The target is a DUF6894 domain-containing protein from Shinella sumterensis.

Target sequence (residues cited without a prefix): MPKFFFHIRTAFNFQPGEEGLEFGSSALARLGAIAAIREALSPAMSRGHTIDGRWFEIADEAGATVEVVSFNEAIRSA

Starting antibody Fv (heavy chain H:, light chain L:, each numbered sequentially): VH: QVQLQQSGAELMKPGASVKISCKATGYKLIFATTEWVKQRPGHGLEWIGEIKLILQELHYNEKFKGKATFTADKSSNTAYMQLSSLTSEDSAVYYCARMRTGMKKQKDYWGQGTSVTVSS VL: DIKMTQSPSSMYASLGERVTITCKASQDIFKFLNWFQQKPGKSPKTLIYRAKHLGDGVPSRFSGSGSGQDYSLTISSLEYEDMGIYYCLQNSNTQLTFGSGTKLEIK

This is the structural model for those sequences.
Amino acid sequence: MPKFFFHIRTAFNFQPGEEGLEFGSSALARLGAIAAIREALSPAMSRGHTIDGRWFEIADEAGATVEVVSFNEAIRSA
Amino acid sequence: QVQLQQSGAELMKPGASVKISCKATGYKLIFATTEWVKQRPGHGLEWIGEIKLILQELHYNEKFKGKATFTADKSSNTAYMQLSSLTSEDSAVYYCARMRTGMKKQKDYWGQGTSVTVSS
Amino acid sequence: DIKMTQSPSSMYASLGERVTITCKASQDIFKFLNWFQQKPGKSPKTLIYRAKHLGDGVPSRFSGSGSGQDYSLTISSLEYEDMGIYYCLQNSNTQLTFGSGTKLEIK
Repeated sequence: MPKFFFHIRTAFNFQPGEEGLEFGSSALARLGAIAAIREALSPAMSRGHTIDGRWFEIADEAGATVEVVSFNEAIRSA
Repeated sequence: QVQLQQSGAELMKPGASVKISCKATGYKLIFATTEWVKQRPGHGLEWIGEIKLILQELHYNEKFKGKATFTADKSSNTAYMQLSSLTSEDSAVYYCARMRTGMKKQKDYWGQGTSVTVSS
Repeated sequence: DIKMTQSPSSMYASLGERVTITCKASQDIFKFLNWFQQKPGKSPKTLIYRAKHLGDGVPSRFSGSGSGQDYSLTISSLEYEDMGIYYCLQNSNTQLTFGSGTKLEIK
């Protein structure tokens, strides 16, 4: 199965995802990321003051970004 | 079926370290928050902390900073908690759990508990 | 950190009696309050999540209510299987806090 690297980025910082995670496609990796964001940030969203400047840059084994997932957009797209 | 299976009971000497495992089946730990909880005999439940793997977040109860360390093995879908510099105060049952809920329905899951006994 | 004050610490109640257990938070927790039941020798079991929603397989005699800082768990008609220790947990932030527990004994 292909490996994908889940990097976390803000306007000011970069947190590399150092371990590759296996998914059948970049689309499945993206869906997994959205689900994890919703689980982690649902309390803040429920309070109505979620401003989260993070996004995932999901990279393949070559280092190319194949998906981008905004944390704020993942929360609101419910 | 979703299950959290913890490692077996441990009898430890003061000053040693112990590593408790928590294997998840039926869901991927990478996408979940794993909570760790302490219960001493005759005492209540105490939150130790949590790990959110894909978000690369760790949150510790201040009381347990320096005592507990969370890690995970993504390939075996297993979370770990290491307790260091053991004393008699660390004798307890330790649970792993998935118990965060948000706006959407979610089932909570608890491990069966791991008894740690610290004796001289 | 958010302090949870749970009361009573213990109680005796008769079969069929209505039982109420309360938790008070030191600040608004926006209904992010769970209730757990723990029977002797067993792992905790979630009864109520988000203040009022019944967990899977939980009998309808259990209910939760509250908002802001004040929350309660009610057992409408006590049964023998309800004996155990009850805990609240707030999970509104990154520092989860349990209440101190309520030991419920039947007499």

All structures and binding effects here are computed, not measured.

The first mutant pairs L:F30Y with L:T94N and is predicted to strengthen binding. In CDR-L1, L:Tyr30 keeps the phenylalanine's contact with Arg47 and also reaches Ala44 on the same target helix, while L:Asn94 only grazes Met45. The wider aromatic contact may help, though neither swap is tested alone. Both enter the baseline.

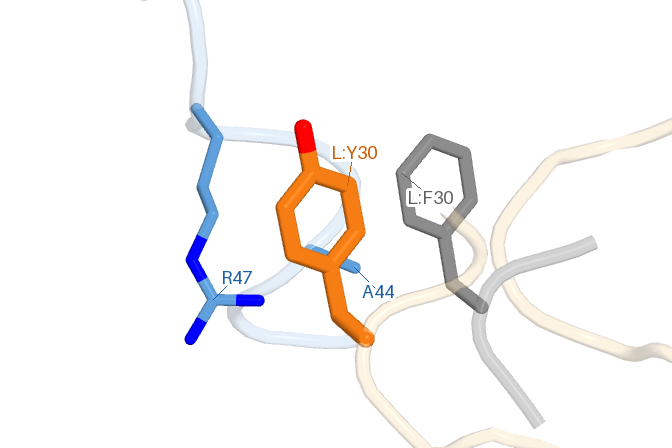
L:F30Y beside Ala44 and Arg47, with the old side chain gray, the new one orange and target residues blue. Throughout, dashed lines are the polar contacts of just the one model drawn; some don't hold up in repeat predictions, and the text doesn't count them.

Combining H:F31K, H:Q56M and L:S92E gives a large predicted loss. H:Phe31 in CDR-H1 covers a nonpolar patch of Phe6, Leu21, Phe23, Gly32 and Ala36, where lysine retains only Phe23. H:Met56 cannot make the glutamine's hydrogen bonds to Gln15 and the Pro16 backbone. These losses apparently outweigh L:Glu92's new salt bridge to Arg47 and backbone hydrogen bond to Ala44.

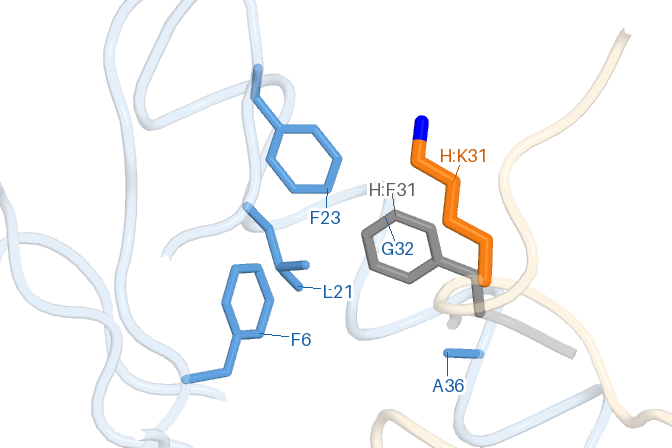
H:F31K with Phe6, Leu21, Phe23, Gly32 and Ala36.

H:T33D with L:N91Q is predicted to destabilize the complex severely, and no reliable binding mode emerges. In the baseline, H:Thr33 makes a backbone hydrogen bond to Glu39, while L:Asn91 has no lasting contact. Placing an aspartate next to that glutamate could cause repulsion.

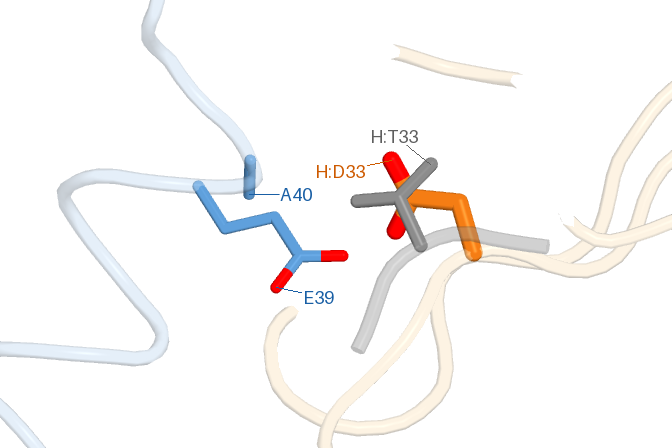
H:T33D near Glu39 and Ala40.

H:F31L and H:T33V together yield a predicted gain. H:Leu31 covers less than phenylalanine, touching Phe23 and Ala36. H:Val33 preserves the backbone hydrogen bond and adds packing against Glu39 and Ala40. Valine has threonine's shape with a methyl in place of the hydroxyl, which plausibly suits this helix face. The pair is carried forward.

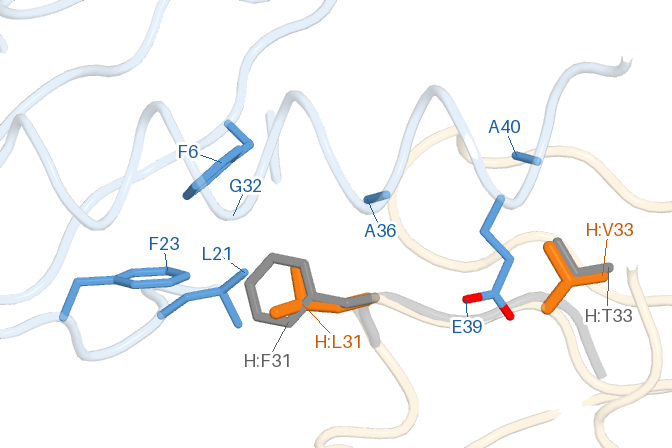
H:F31L and H:T33V with Phe6, Leu21, Phe23, Gly32, Ala36, Glu39 and Ala40.

The mutant carrying H:R98N and L:Y30E is predicted to weaken binding. H:Arg98 in CDR-H3 forms a salt bridge with Glu39, which the short, neutral asparagine hardly reaches, and H:Val33 stops packing there too. L:Glu30 trades the Ala44 contact for a salt bridge to Arg47, seemingly too little to compensate.

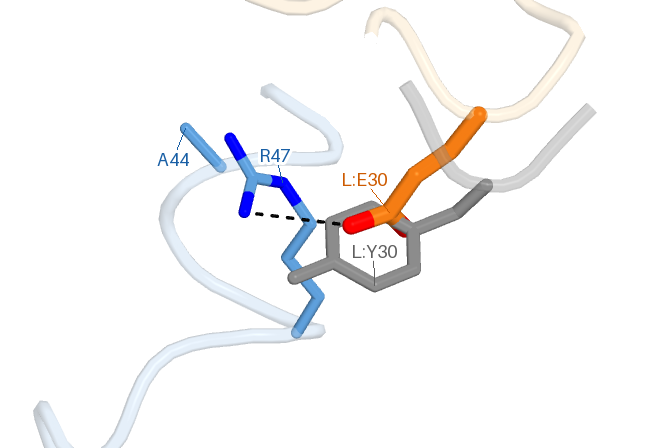
L:Y30E beside Ala44 and Arg47.

L:Y30E, L:F32V and L:N94F leave predicted binding about the same. This time L:Glu30 lies against Arg47 without a salt bridge. L:Val32 gives up the ring's contacts with Pro43 and Ala44, but L:Phe94 picks up both, along with Leu41. One aromatic may be standing in for another, and the baseline stays.

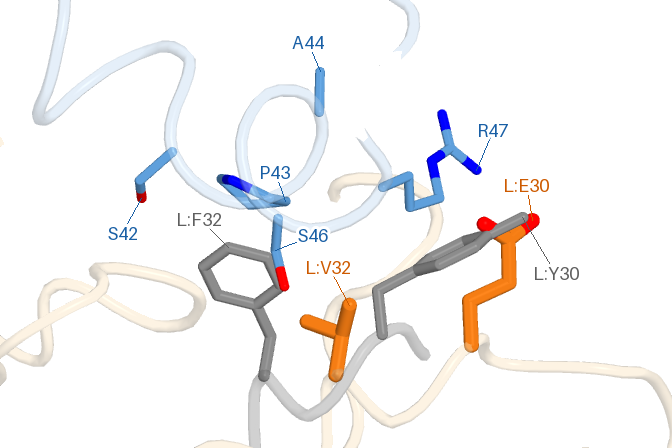
L:F32V and L:Y30E with Ser42, Pro43, Ala44, Ser46 and Arg47.

A large predicted loss follows H:L55K with L:F32N, leaving the placement of the Fv uncertain. H:Leu55 in CDR-H2 normally rests on Ala40, Leu41 and Phe71, and L:Phe32 on Pro43 and Ala44. Both swaps put polar groups on nonpolar surfaces, so either could be responsible.

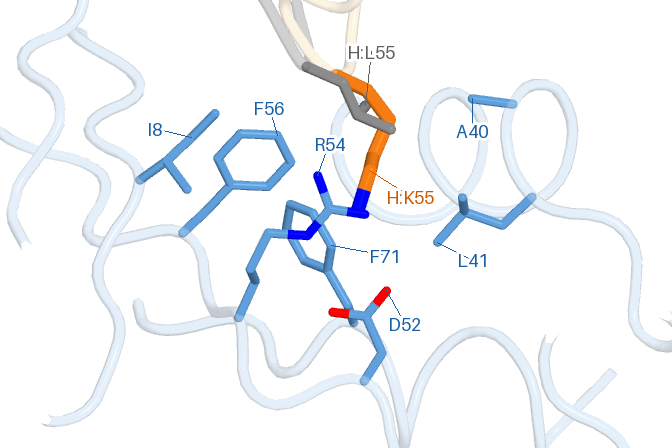
H:L55K laid onto the baseline pose, with Ala40, Leu41, Arg54 and Phe71 among the nearby residues.

H:K28Y plus H:A32T is predicted to destabilize the complex. Both residues gain contact: H:Tyr28 packs on Leu21 and hydrogen-bonds to the Glu22 backbone, and H:Thr32 meets Glu39. However, the Fv shifts, H:Ile54 leaves Phe6, H:Gln56 loses its bond to Pro16, and H:Lys104 approaches the like-charged Arg38. Extra bulk in CDR-H1 may come at the expense of fit elsewhere.

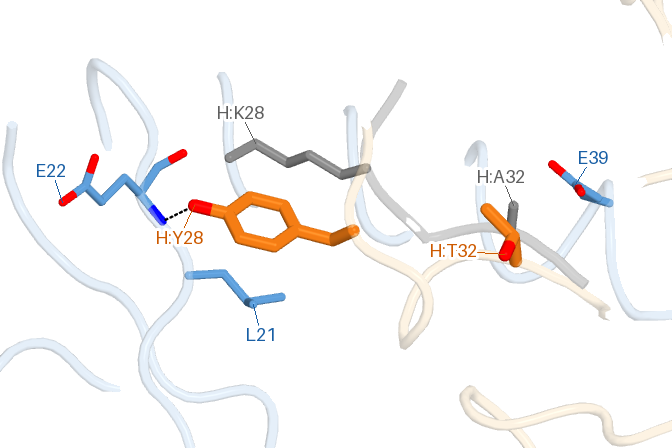
H:K28Y and H:A32T with Leu21, Glu22 and Glu39.

Restoring phenylalanine through H:L31F, together with H:R98K, is predicted to weaken binding sharply. H:Phe31 touches Leu21 and Phe23 but not Ala36. H:Lys98 keeps the salt bridge, yet H:Val33 loses its hydrogen bond and packing with Glu39, and H:Lys52 no longer packs on Ala40. Since phenylalanine served in earlier baselines, the trouble may lie in this combination or in losing arginine's reach and geometry.

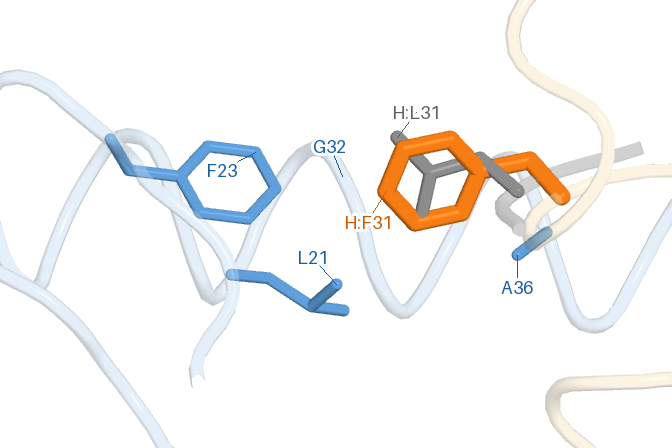
H:L31F with Leu21, Phe23, Gly32 and Ala36.

H:Q56R, H:M103K and L:S92W are jointly predicted to stabilize the complex. H:Arg56 stays on Ile8 and exchanges hydrogen bonds to the Gln15–Pro16 loop for one to the backbone of Phe6, in a strand. H:Lys103 gives up methionine's packing on Arg38 and Ala78. In CDR-L3, where serine had a backbone hydrogen bond to Ser42, L:Trp92 spreads over Pro43, Ala44 and Arg47 and bonds backbone to backbone with Ala44, while L:Tyr30 recedes from Arg47. The broad indole is a plausible contributor, but the credit cannot be divided. All three swaps join the baseline.

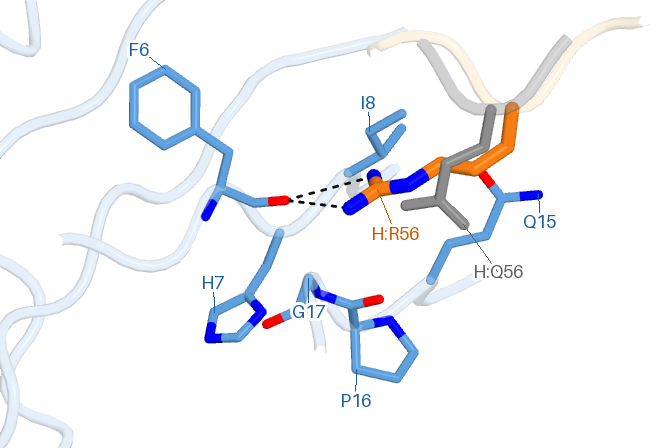
H:Q56R with Phe6, His7, Ile8, Gln15, Pro16 and Gly17.

H:L31D, H:A32G and H:G102R produce a predicted loss. Aspartate abandons the leucine's contact with Ala36 and sits near acidic Glu39, and glycine may loosen the loop. Next door, H:Val33 loses its hold on Glu39. H:Arg102 merely skims the stretch from Arg38 to Pro43, forming no salt bridge.

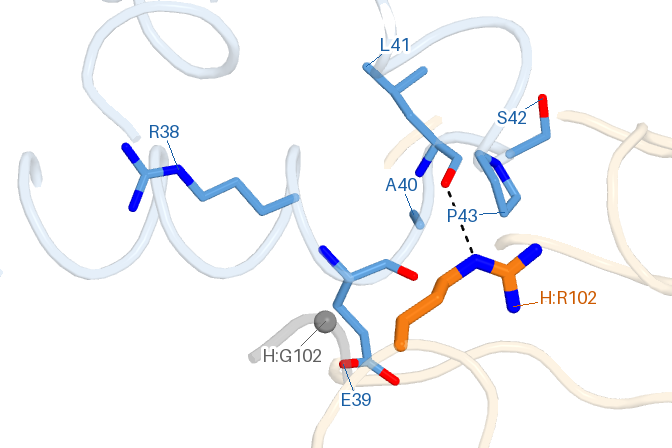
H:G102R beside the target segment from Arg38 to Pro43.

The mutant with H:I30L, H:R56M and H:R100F is predicted to weaken binding. H:Leu30 still packs on Leu21, and position H:100 is peripheral with either side chain. H:Met56 leaves Phe6 and Ile8 for Gln15, while H:Lys28 and H:Lys74 lose their bonds to the backbones of Glu22 and Gly20. The missing hydrogen bonds offer a likely explanation.

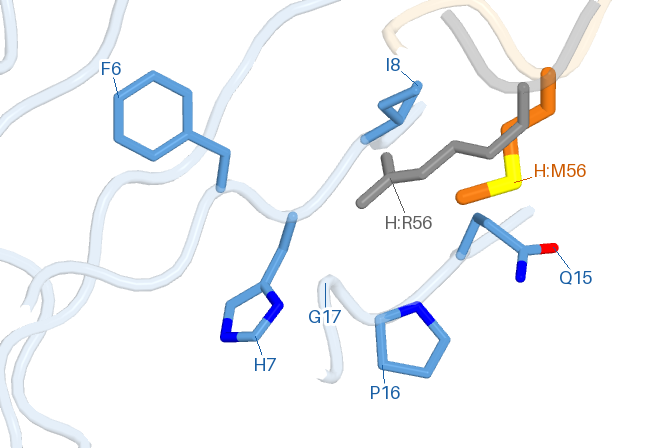
H:R56M with Phe6, His7, Ile8, Gln15, Pro16 and Gly17.

With H:I30E and H:L31K, the complex is predicted to be destabilized. H:Glu30 remains against Leu21, and H:Lys31 touches Phe23 in place of Ala36. H:Lys28 also loses its bond to Glu22, and H:Lys74 its packing on Leu21. Charged groups probably pay to shed water on this greasy patch, consistent with the other charged swaps at H:31.

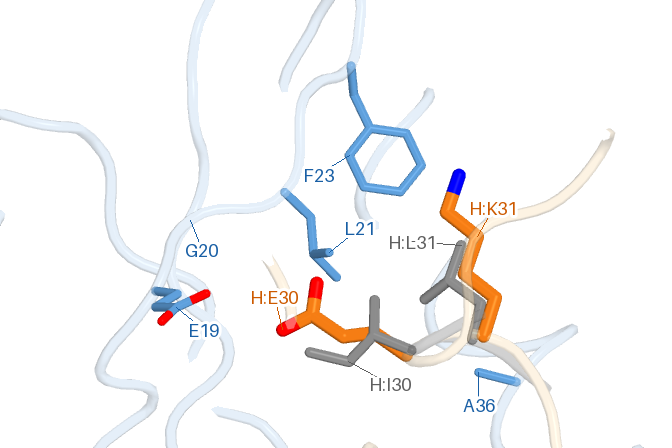
H:L31K and H:I30E with Glu19, Gly20, Leu21, Phe23 and Ala36.

H:I54R combined with L:Y30L brings a large predicted loss and no dependable pose. H:Ile54 nestles among Phe6, Ala36 and Phe56, a hydrophobic site that looks ill suited to a long, charged arginine. L:Tyr30 only brushes Arg47 in this baseline, which makes the heavy-chain swap the likelier cause.

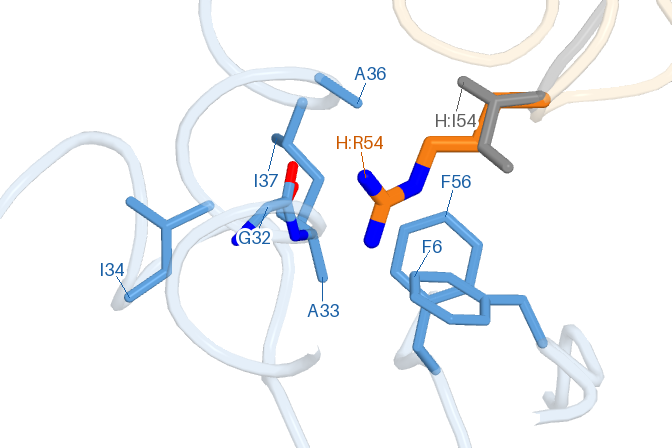
H:I54R laid onto the baseline pose, with Phe6, Ala36, Ile37 and Phe56 among the surrounding residues.

Predicted binding is essentially unchanged by H:R56K and L:F32R. H:Lys56 leaves Phe6 and Ile8 but finds a hydrogen bond to the Pro16 backbone, as glutamine did. L:Arg32 keeps Pro43 and loses Arg47, on which L:Tyr30 now packs. These exchanges seem to balance, and the swaps are not kept.

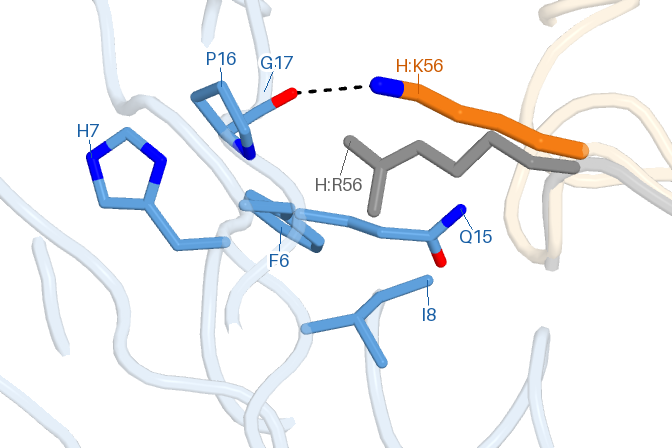
H:R56K with Phe6, His7, Ile8, Gln15, Pro16 and Gly17.

H:R100T, H:T101L and L:Y30W are predicted to be roughly neutral. The old residues only graze the target, the CDR-H3 pair around Glu39 and the tyrosine at Arg47, and none of the replacements makes a lasting contact. There appears to be little to lose at these positions, and the baseline stands.

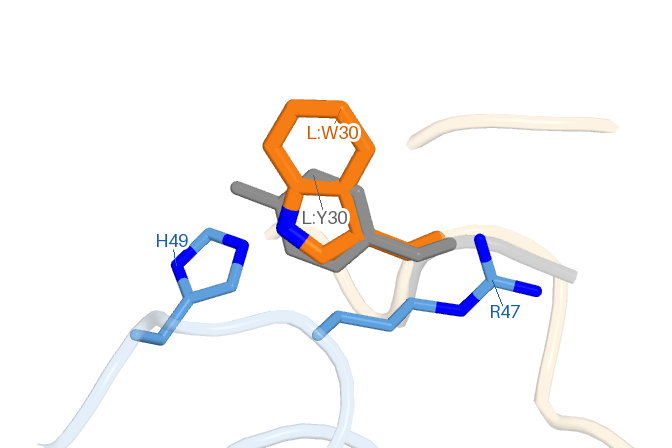
L:Y30W near Arg47 and His49.

The best design overall carries H:F31L, H:T33V, H:Q56R, H:M103K, L:F30Y, L:S92W and L:T94N. It is predicted to bind far more strongly than the starting Fv, with a confidently modelled interface.

Final sequence: VH: QVQLQQSGAELMKPGASVKISCKATGYKLILAVTEWVKQRPGHGLEWIGEIKLILRELHYNEKFKGKATFTADKSSNTAYMQLSSLTSEDSAVYYCARMRTGKKKQKDYWGQGTSVTVSS VL: DIKMTQSPSSMYASLGERVTITCKASQDIYKFLNWFQQKPGKSPKTLIYRAKHLGDGVPSRFSGSGSGQDYSLTISSLEYEDMGIYYCLQNWNNQLTFGSGTKLEIK

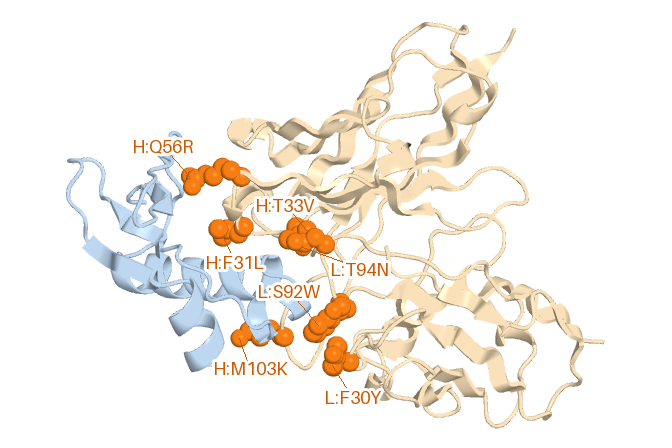
The final complex, with the target pale blue, the binder pale orange and side chains that differ from the start as orange spheres.

The predictions favor a nonpolar center built from CDR-H1 and CDR-H2: H:Ile30 on Leu21, H:Leu31 on Ala36, H:Val33 on Glu39 and Ala40, H:Ile54 among Phe6, Ala36 and Phe56, and H:Leu55 on Ala40 and Phe71. Around it, they favor arginine at H:98 paired with Glu39, an intact backbone bond from H:33 to that same glutamate, and a hydrogen-bond donor such as arginine or lysine at H:56. H:Glu57 pairs with Arg54, and H:Lys28, H:Lys52 and framework H:Lys74 bond to the target's backbone, though these contacts are little tested. On the light chain, aromatic coverage of Pro43, Ala44 and Arg47 is favored, chiefly from L:Trp92 with support from L:Phe32, while L:30, H:100 and H:101 look tolerant.

The changes to avoid, all inferred from combined swaps, are charges at H:30, H:31, H:33, H:54 or H:55, methionine at H:56, replacement of H:Arg98, and added bulk at H:28 and H:32. A new contact at the rim is not predicted to pay off when it comes with a weaker hold on the hydrophobic center or Glu39.